Shaping a Minibinder Against Steroid Delta-Isomerase

The surface this minibinder covers on steroid delta-isomerase, an enzyme from Actinomycetota, is made of neighboring strands, loops and short stretches of helix. It mixes aromatic and aliphatic side chains with acidic groups and exposed backbone.

Target sequence: MVASNEDIRTTVQRYLDLVAGGTAAEIVALYAPDAKLEDPVGSDVLVGHDAIRAFYESFEALKKKTNLVTLRTCAGHAAFHFEIVTEAGDMKYRMAPLEVMTFGDDGLITSMRAFWSDQDLVVEA

Starting binder, 77 residues: MEEESEEREELKEKIRELAREIRRLIEESGSDFSDRFEEILELAEEAVDNNNDLEVLRLFEFILEKMYRFVKHLASR

The predicted pose of the binder on its target:
């Protein structure tokens, strides 16, 4: 049985809320135990909860806001575009990647791939 | 106090290491990267040299880790 589009949309929004204000443990709980994370596409693939948790722990303490721009769901997949702004003092780091996720029948994320390149990173004072 | 000073020095060392590795990988790849990467590296090095607040150092460490993951892929080709 494939996860419903409604369930996937709920999970994507929860994922973005957790990226902004949640813990790495909460984010990892959305992923299947053997899930794969590739950020950006073409980089080393992180596999399993330990590696994925370490990835999200790296920015857990940062002050962040997320905004979902576009989301499409189909056949156990989500493709979405969101904005993320990270602040520290007067500095802002801004990015708006595209991400594709796949989901298992249990609704957990089985893979996440993020699309961005060097021209997409913005740091503002 | 001592814990923050220790974390600060660890972050500064990590940022310096990442910046060095990123520059090495860019040179080895022979690829042309956007001016933004060099600009970001300079800002990160300035933050280290100026002993900026922990939250600023944490942000640059995170940014440089993302840059490193991107550049490492190109060097592995």
């Amino acid at each position: 049985m494939v996860a419903s589009n409604e369930d996937i949309r709920t999970t994507v929004q929860r994922y973005l809320d957790l990226v902004a204000g949640g813990t790495a443990a909460e984010i990892v709980a959305l992923y299947a135990p053997d899930a794969k994370l590739e950020d950006p596409v073409g980089s080393d693939v992180l596999v399993g909860h330990d590696a994925i948790r370490a990835f999200y722990e790296s920015f857990e303490a940062l002050k962040k806001k997320t905004n979902l721009v576009t989301l499409r769901t189909c056949a156990g997949h989500a493709a979405f575009h969101f904005e993320i702004v990270t602040e520290a003092g007067d500095m802002k780091y801004r990015m708006a990647p595209l991400e594709v996720m796949t989901f298992g029948d249990d609704g957990l994320i089985t893979s996440m791939r993020a699309f961005w390149s060097d021209q997409d990173l913005v740091v503002e004072a | 106090m001592e814990e923050e000073s220790e974390e600060r020095e660890e972050l500064k060392e990590k940022i310096r290491e990442l910046a060095r590795e990123i520059r090495r990988l860019i040179e080895e790849s022979g690829s042309d990267f956007s001016d933004r990467f060099e600009e970001i590296l300079e800002l990160a090095e300035e933050a280290v040299d100026n002993n900026n607040d922990l939250e600023v150092l944490r942000l640059f460490e995170f940014i440089l880790e993302k840059m490193y993951r991107f550049v490492k892929h190109l060097a592995s080709r």

All structures here are computed, and every effect on binding comes from calculation rather than experiment. Each variant is compared with the template, the best design so far. Mutations are always in the binder, which meets the target through helices 2 and 3 and the loop before helix 2.

We begin with E55S, L59I and K66R, all in helix 3. E55 touches target A88 and hydrogen-bonds to the G89 backbone. L59 packs against target T86, A88, M91 and Y93, while K66 pairs with target D39 and touches Y93, M95 and W116. The variant is predicted to impair binding severely. S55 loses the hydrogen bond, and both I59 and R66 lose target Y93. Arginine keeps the salt bridge, so lost packing is a likelier cause than charge.

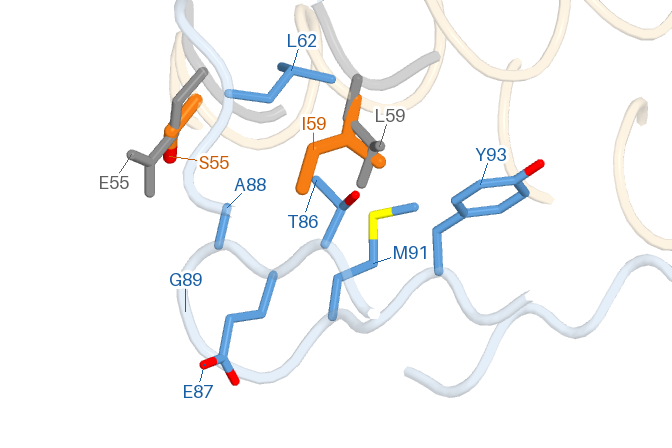
L59I and E55S near target A88, G89, M91 and Y93, with old side chains gray, new ones orange and target residues blue. Each close-up shows one of several predicted models, with close polar atoms joined by dashes; the text goes by what most predictions agree on, which may be fewer bonds.

Next come I63M, F70I and K72Q. I63 touches target Y93, F70 lies against target P40, W116, S117 and D118, and K72 forms a salt bridge with target D44. Together they are predicted to impair binding greatly. M63 adds target V123, but I70 misses D118 and Q72 has no stable partner. Losing the ring, the charge or both could account for this.

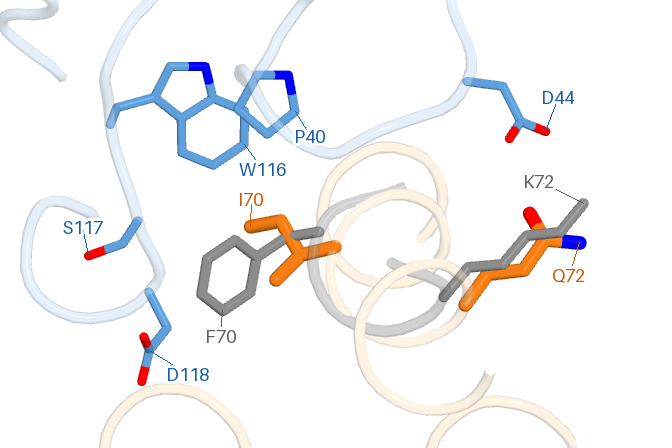
F70I and K72Q with target P40, D44, W116 and D118.

R36N alters a helix 2 residue that hydrogen-bonds to the backbone of target Q119 and L121, and K66F replaces the partner of target D39. The pair is predicted to impair binding. N36 keeps both hydrogen bonds, whereas F66 touches only target F55 and W116. Suspicion falls on the phenyl ring, which offers nothing polar to D39 or Y93.

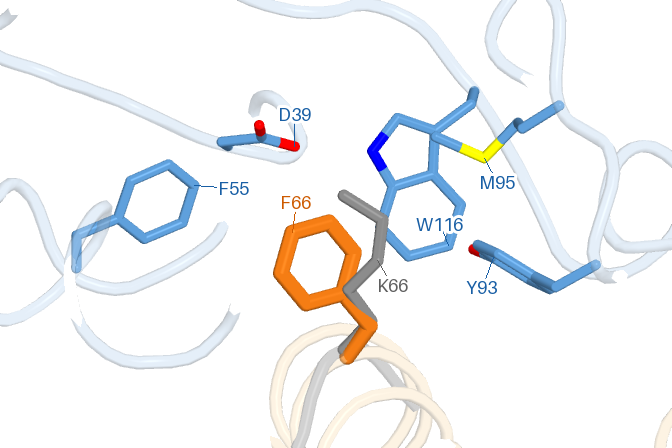
K66F among target D39, F55, Y93 and W116.

Consider F37R, I63L and K72N, at residues touching target D118, Y93 and D44, respectively. The prediction is that they impair binding sharply. L63 keeps its contact and R37 gains a salt bridge to target D118, but the binder's F33 and S34 lose contacts with that aspartate, and N72 lets go of D44. The new ion pair seems not to repay these losses.

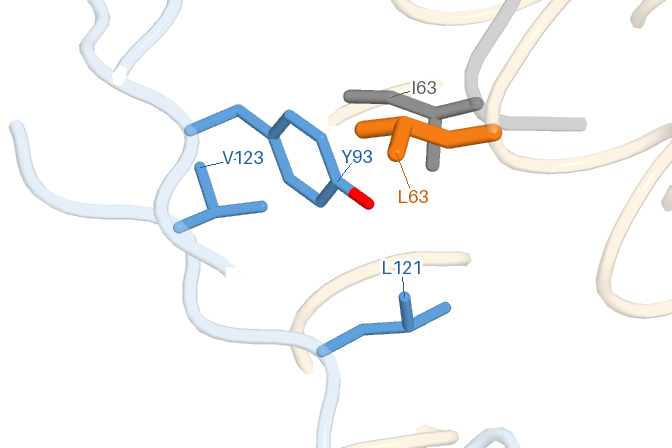
I63L beside target Y93, L121 and V123.

V56L and L59I change neighbors that both rest on target A88 and M91, with L59 also reaching T86 and Y93. This combination is predicted to impair binding heavily. L56 loses A88, and I59 again trades Y93 for target E87. Isoleucine branches closer to the backbone than leucine and probably fits this spot less well.

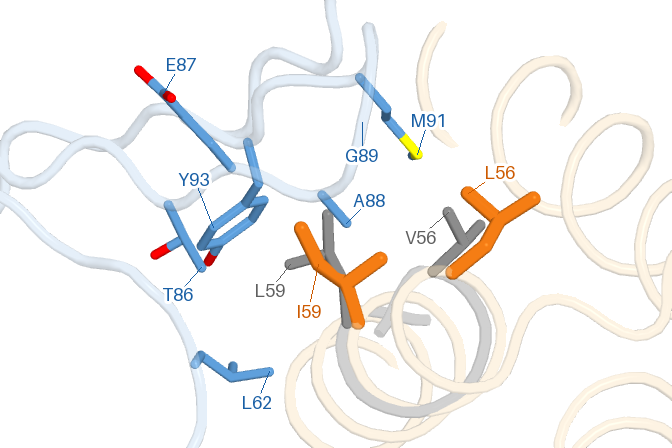
L59I and V56L with target E87, A88, M91 and Y93.

E55K reverses the charge beside target A88 and G89, while L59F enlarges the residue lying across target T86, A88, M91 and Y93. These mutations are predicted to impair binding. K55 only grazes A88. F59 in the binder keeps leucine's partners and adds target K92 and V123, a reminder that more contact need not mean a better fit.

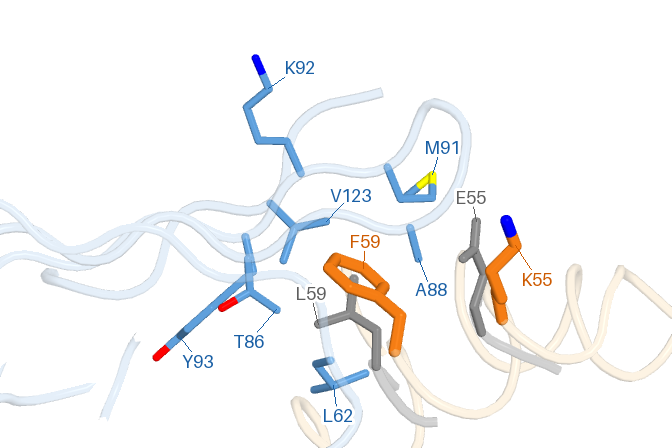
L59F and E55K with target A88, M91, K92, Y93 and V123.

Now E55Q accompanies L59F, removing the charge near target G89 while replacing the same leucine over M91 and Y93. This too is predicted to impair binding. The ring makes the same contacts as before, and Q55 lacks the G89 hydrogen bond. The positive charge therefore seems insufficient to explain the previous result, and the shared phenylalanine is a suspect.

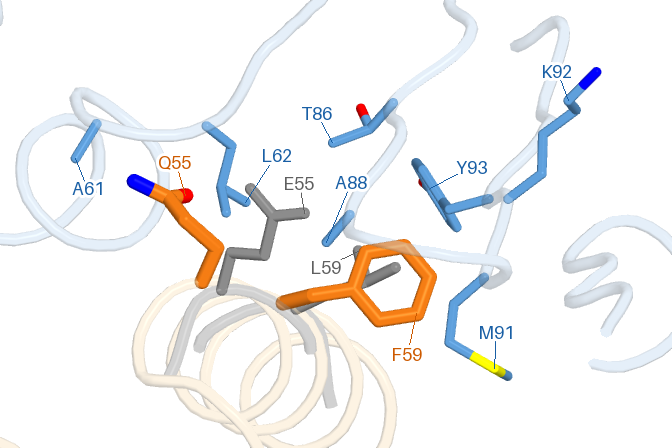
L59F and E55Q near target L62, A88, M91 and Y93.

R36W and E55Y put aromatic rings in place of residues that hydrogen-bond to target backbone, at Q119 and L121 for R36 and at G89 for E55. They are predicted to impair binding drastically. No reliable pose emerges, so there are no new contacts to explain why.

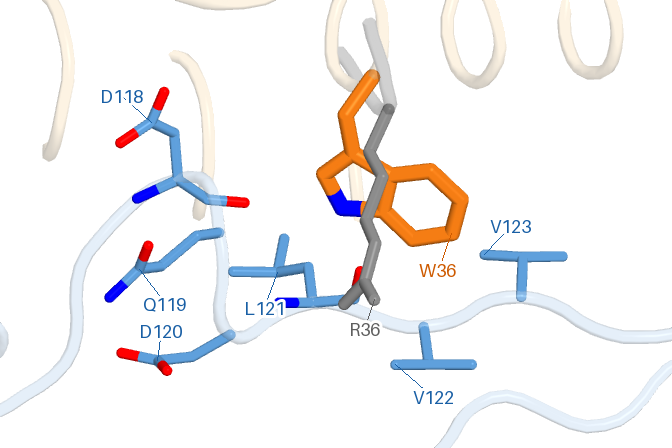
R36W laid onto the template's pose, near target Q119, L121 and V122.

Take I40L, V56F and E61D. I40 touches target V123, V56 touches target A88 and M91, and E61 has no lasting contact. The set is predicted to impair binding. L40 adds target L121 and F56 adds G89, while binder R36 loses its bond to Q119. The contacts give no clear explanation.

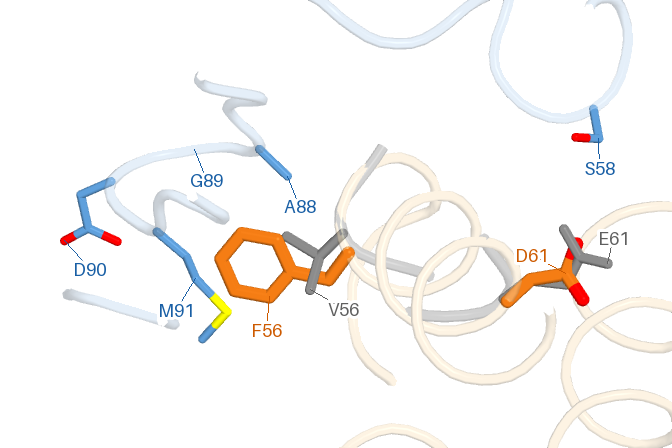
V56F and E61D with target S58, A88, G89 and M91.

F62V, M67L and H73N follow. Binder F62 packs against target F59, L62 and Y93, M67 brushes target L121, and H73 touches target G42 and S43, hydrogen-bonding to the G42 backbone. This variant is predicted to impair binding. L67 settles against L121, but V62 loses Y93 and N73 keeps only packing with G42. The cost cannot be assigned to one mutation.

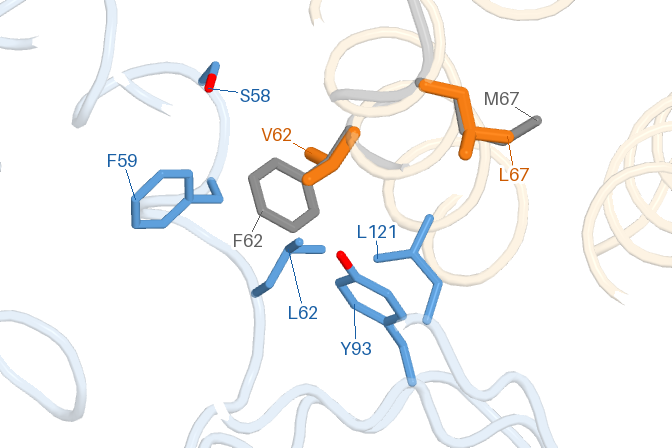
F62V and M67L with target F59, L62, Y93 and L121.

In S34D, I40E and F70N, the mutated residues are a loop serine hydrogen-bonded to target D118, an isoleucine on target V123, and the ring spanning target P40 and W116 to D118. The trio is predicted to impair binding severely. The model finds no dependable pose. Plausibly, D34 repels D118 while the other two give up hydrophobic packing.

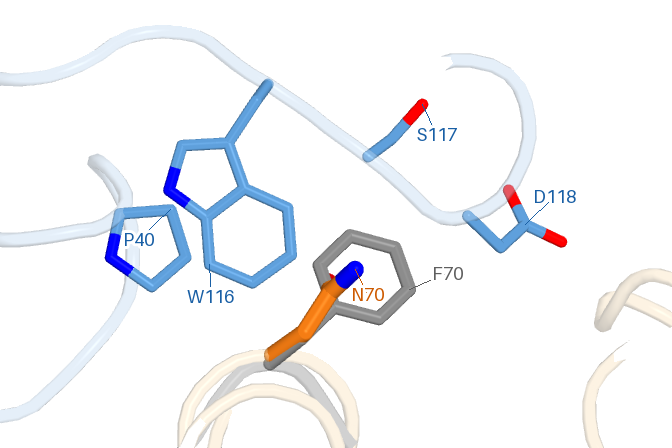
F70N with target P40, W116, S117 and D118.

I63V shortens the side chain on target Y93, and H73P replaces the histidine against target G42 and S43. The pair is predicted to improve binding, and both mutations enter the template. V63 keeps Y93 and adds target V123, while P73 retains G42 without a hydrogen bond. Binder F37 gains target L121, and R69 packs against S43. Smaller residues may let the helices sit closer, though neither mutation is tested alone.

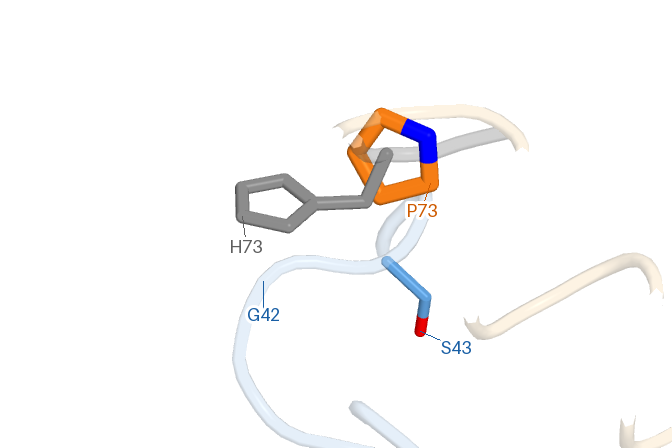
H73P beside target G42 and S43.

On this template we examine K66Q and R69K. K66 pairs with target D39 and touches M95 and W116. R69 hydrogen-bonds to target S43 and the backbone of D39 and D44. The changes are predicted to impair binding greatly. Q66 keeps only W116, and K69 merely skims the loop. Lysine preserves charge, but probably cannot replace the several hydrogen-bond donors spread across arginine's guanidinium group.

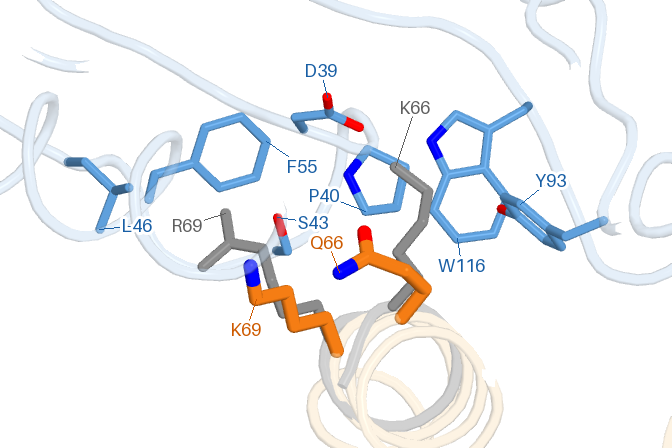
R69K and K66Q with target D39, P40, S43 and W116.

R36Y and F70H replace the arginine bonded to target Q119 and L121 and the ring on target P40, W116, S117 and D118. They are predicted to impair binding. Y36 exchanges its hydrogen bonds for one to the target V123 backbone. H70 bonds to the D118 backbone but loses P40, suggesting that a smaller ring covers this patch less well.

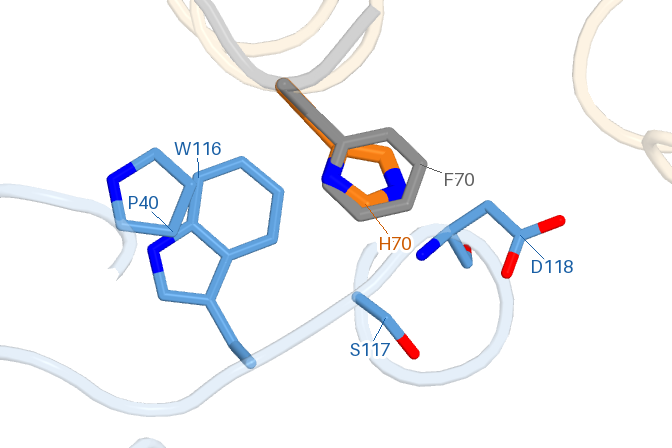
F70H with target P40, W116, S117 and D118.

Of E13R, E55D and F62A, the first lies in helix 1 without target contact. E55 meets target A88 and G89, and F62 meets target F59, L62 and Y93. Binding is predicted to stay about the same, and the template stands. D55 loses the G89 hydrogen bond, and A62 touches only target F59. Apparently neither that bond nor the large ring is essential.

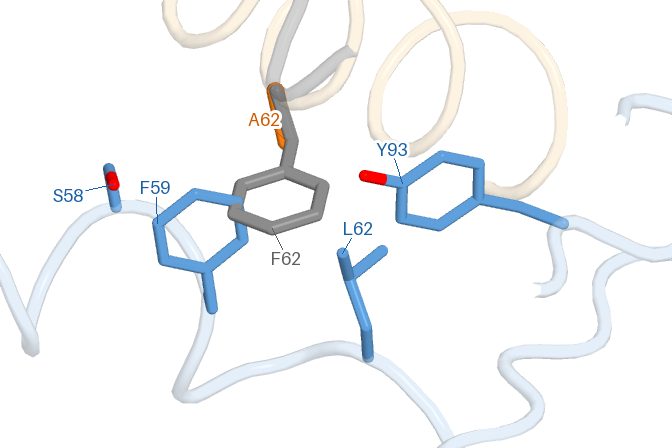
F62A near target F59, L62 and Y93.

E55K, R69K and F70L alter the contacts with target G89, the D39 to D44 loop, and the P40 and W116 patch, respectively. The result is predicted to impair binding. K55 hardly touches the target, K69 only packs against P40, and L70 loses P40. Binder K66 also parts from D39. A weakened hold on this loop is again the likely cause.

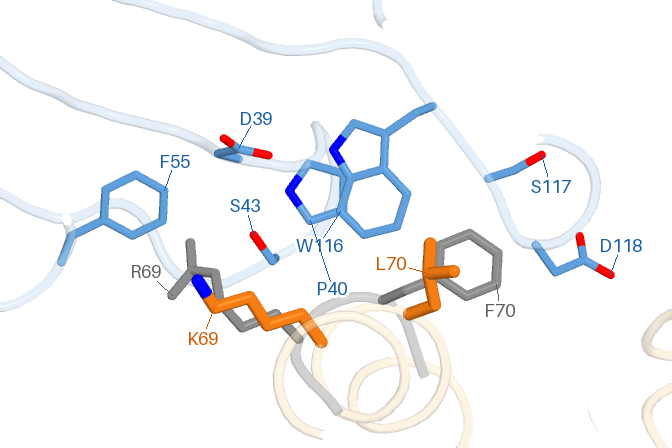
F70L and R69K with target D39, P40, S43 and W116.

Now take F33L, K66Q and F70Y. F33 touches target D118, K66 pairs with target D39, and F70 spans target P40, W116, S117 and D118. This combination is predicted to improve binding, and all three mutations join the template. L33 retains D118. Q66 gives up the salt bridge but hydrogen-bonds to target Y93, and Y70 keeps the ring's contacts while adding a hydrogen bond to D118. These polar contacts may explain the gain, though credit cannot be divided. The earlier loss with K66Q may thus owe more to R69K.

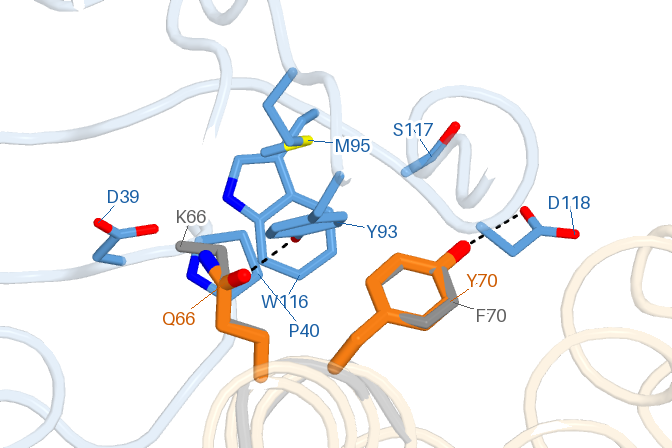
F70Y and K66Q with target D39, P40, Y93, W116 and D118.

L43M changes a helix 2 contact with target V123, and F62V shrinks the ring against target F59, L62 and Y93. Predicted binding is essentially unchanged, so neither is kept. M43 retains V123, while V62 loses Y93. Position 62 again appears tolerant, which points toward M67L or H73N in the earlier F62V variant.

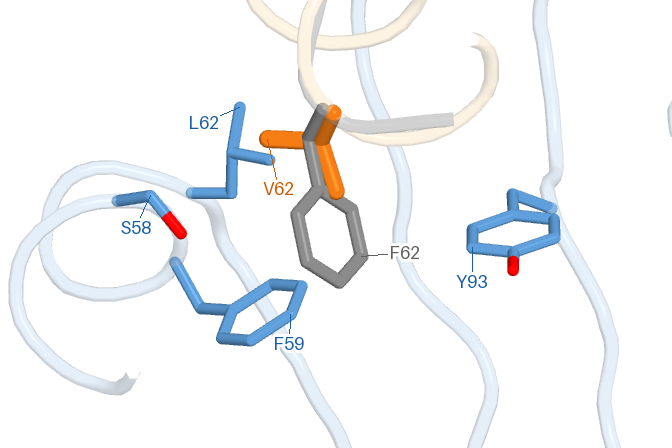
F62V with target F59, L62 and Y93.

The best design carries F33L, I63V, K66Q, F70Y and H73P. Its modelled interface is confident, and it is predicted to improve binding greatly over the start.

Final binder: MEEESEEREELKEKIRELAREIRRLIEESGSDLSDRFEEILELAEEAVDNNNDLEVLRLFEFVLEQMYRYVKPLASR

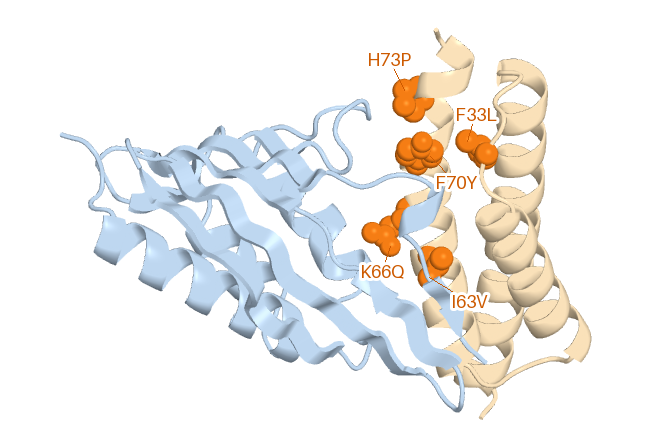
The final complex, with the target pale blue, the binder pale orange and side chains that differ from the start as orange spheres.

Because mutations come in groups, the lessons are inferences. Along the target's strands, the predictions favor moderate aliphatic side chains: valine at binder position 56 against A88 and M91, and leucine at 59 and valine at 63 against Y93. Binder F37, I40 and L43 cover target L121 and V123. Target loop residues D39 to D44 are best served by arginine at 69 and lysine at 72, with proline accepted at 73. Tyrosine at 70 covers target P40 and W116 while bonding to D118, and in that setting glutamine at 66 suits target Y93. Position 62 tolerates small residues.

The predictions argue against isoleucine or phenylalanine at binder position 59, lysine at 69, a neutral residue at 72, and anything smaller than phenylalanine at 70. Extra bulk or charge is no substitute for a side chain whose shape and hydrogen-bonding groups match the surface.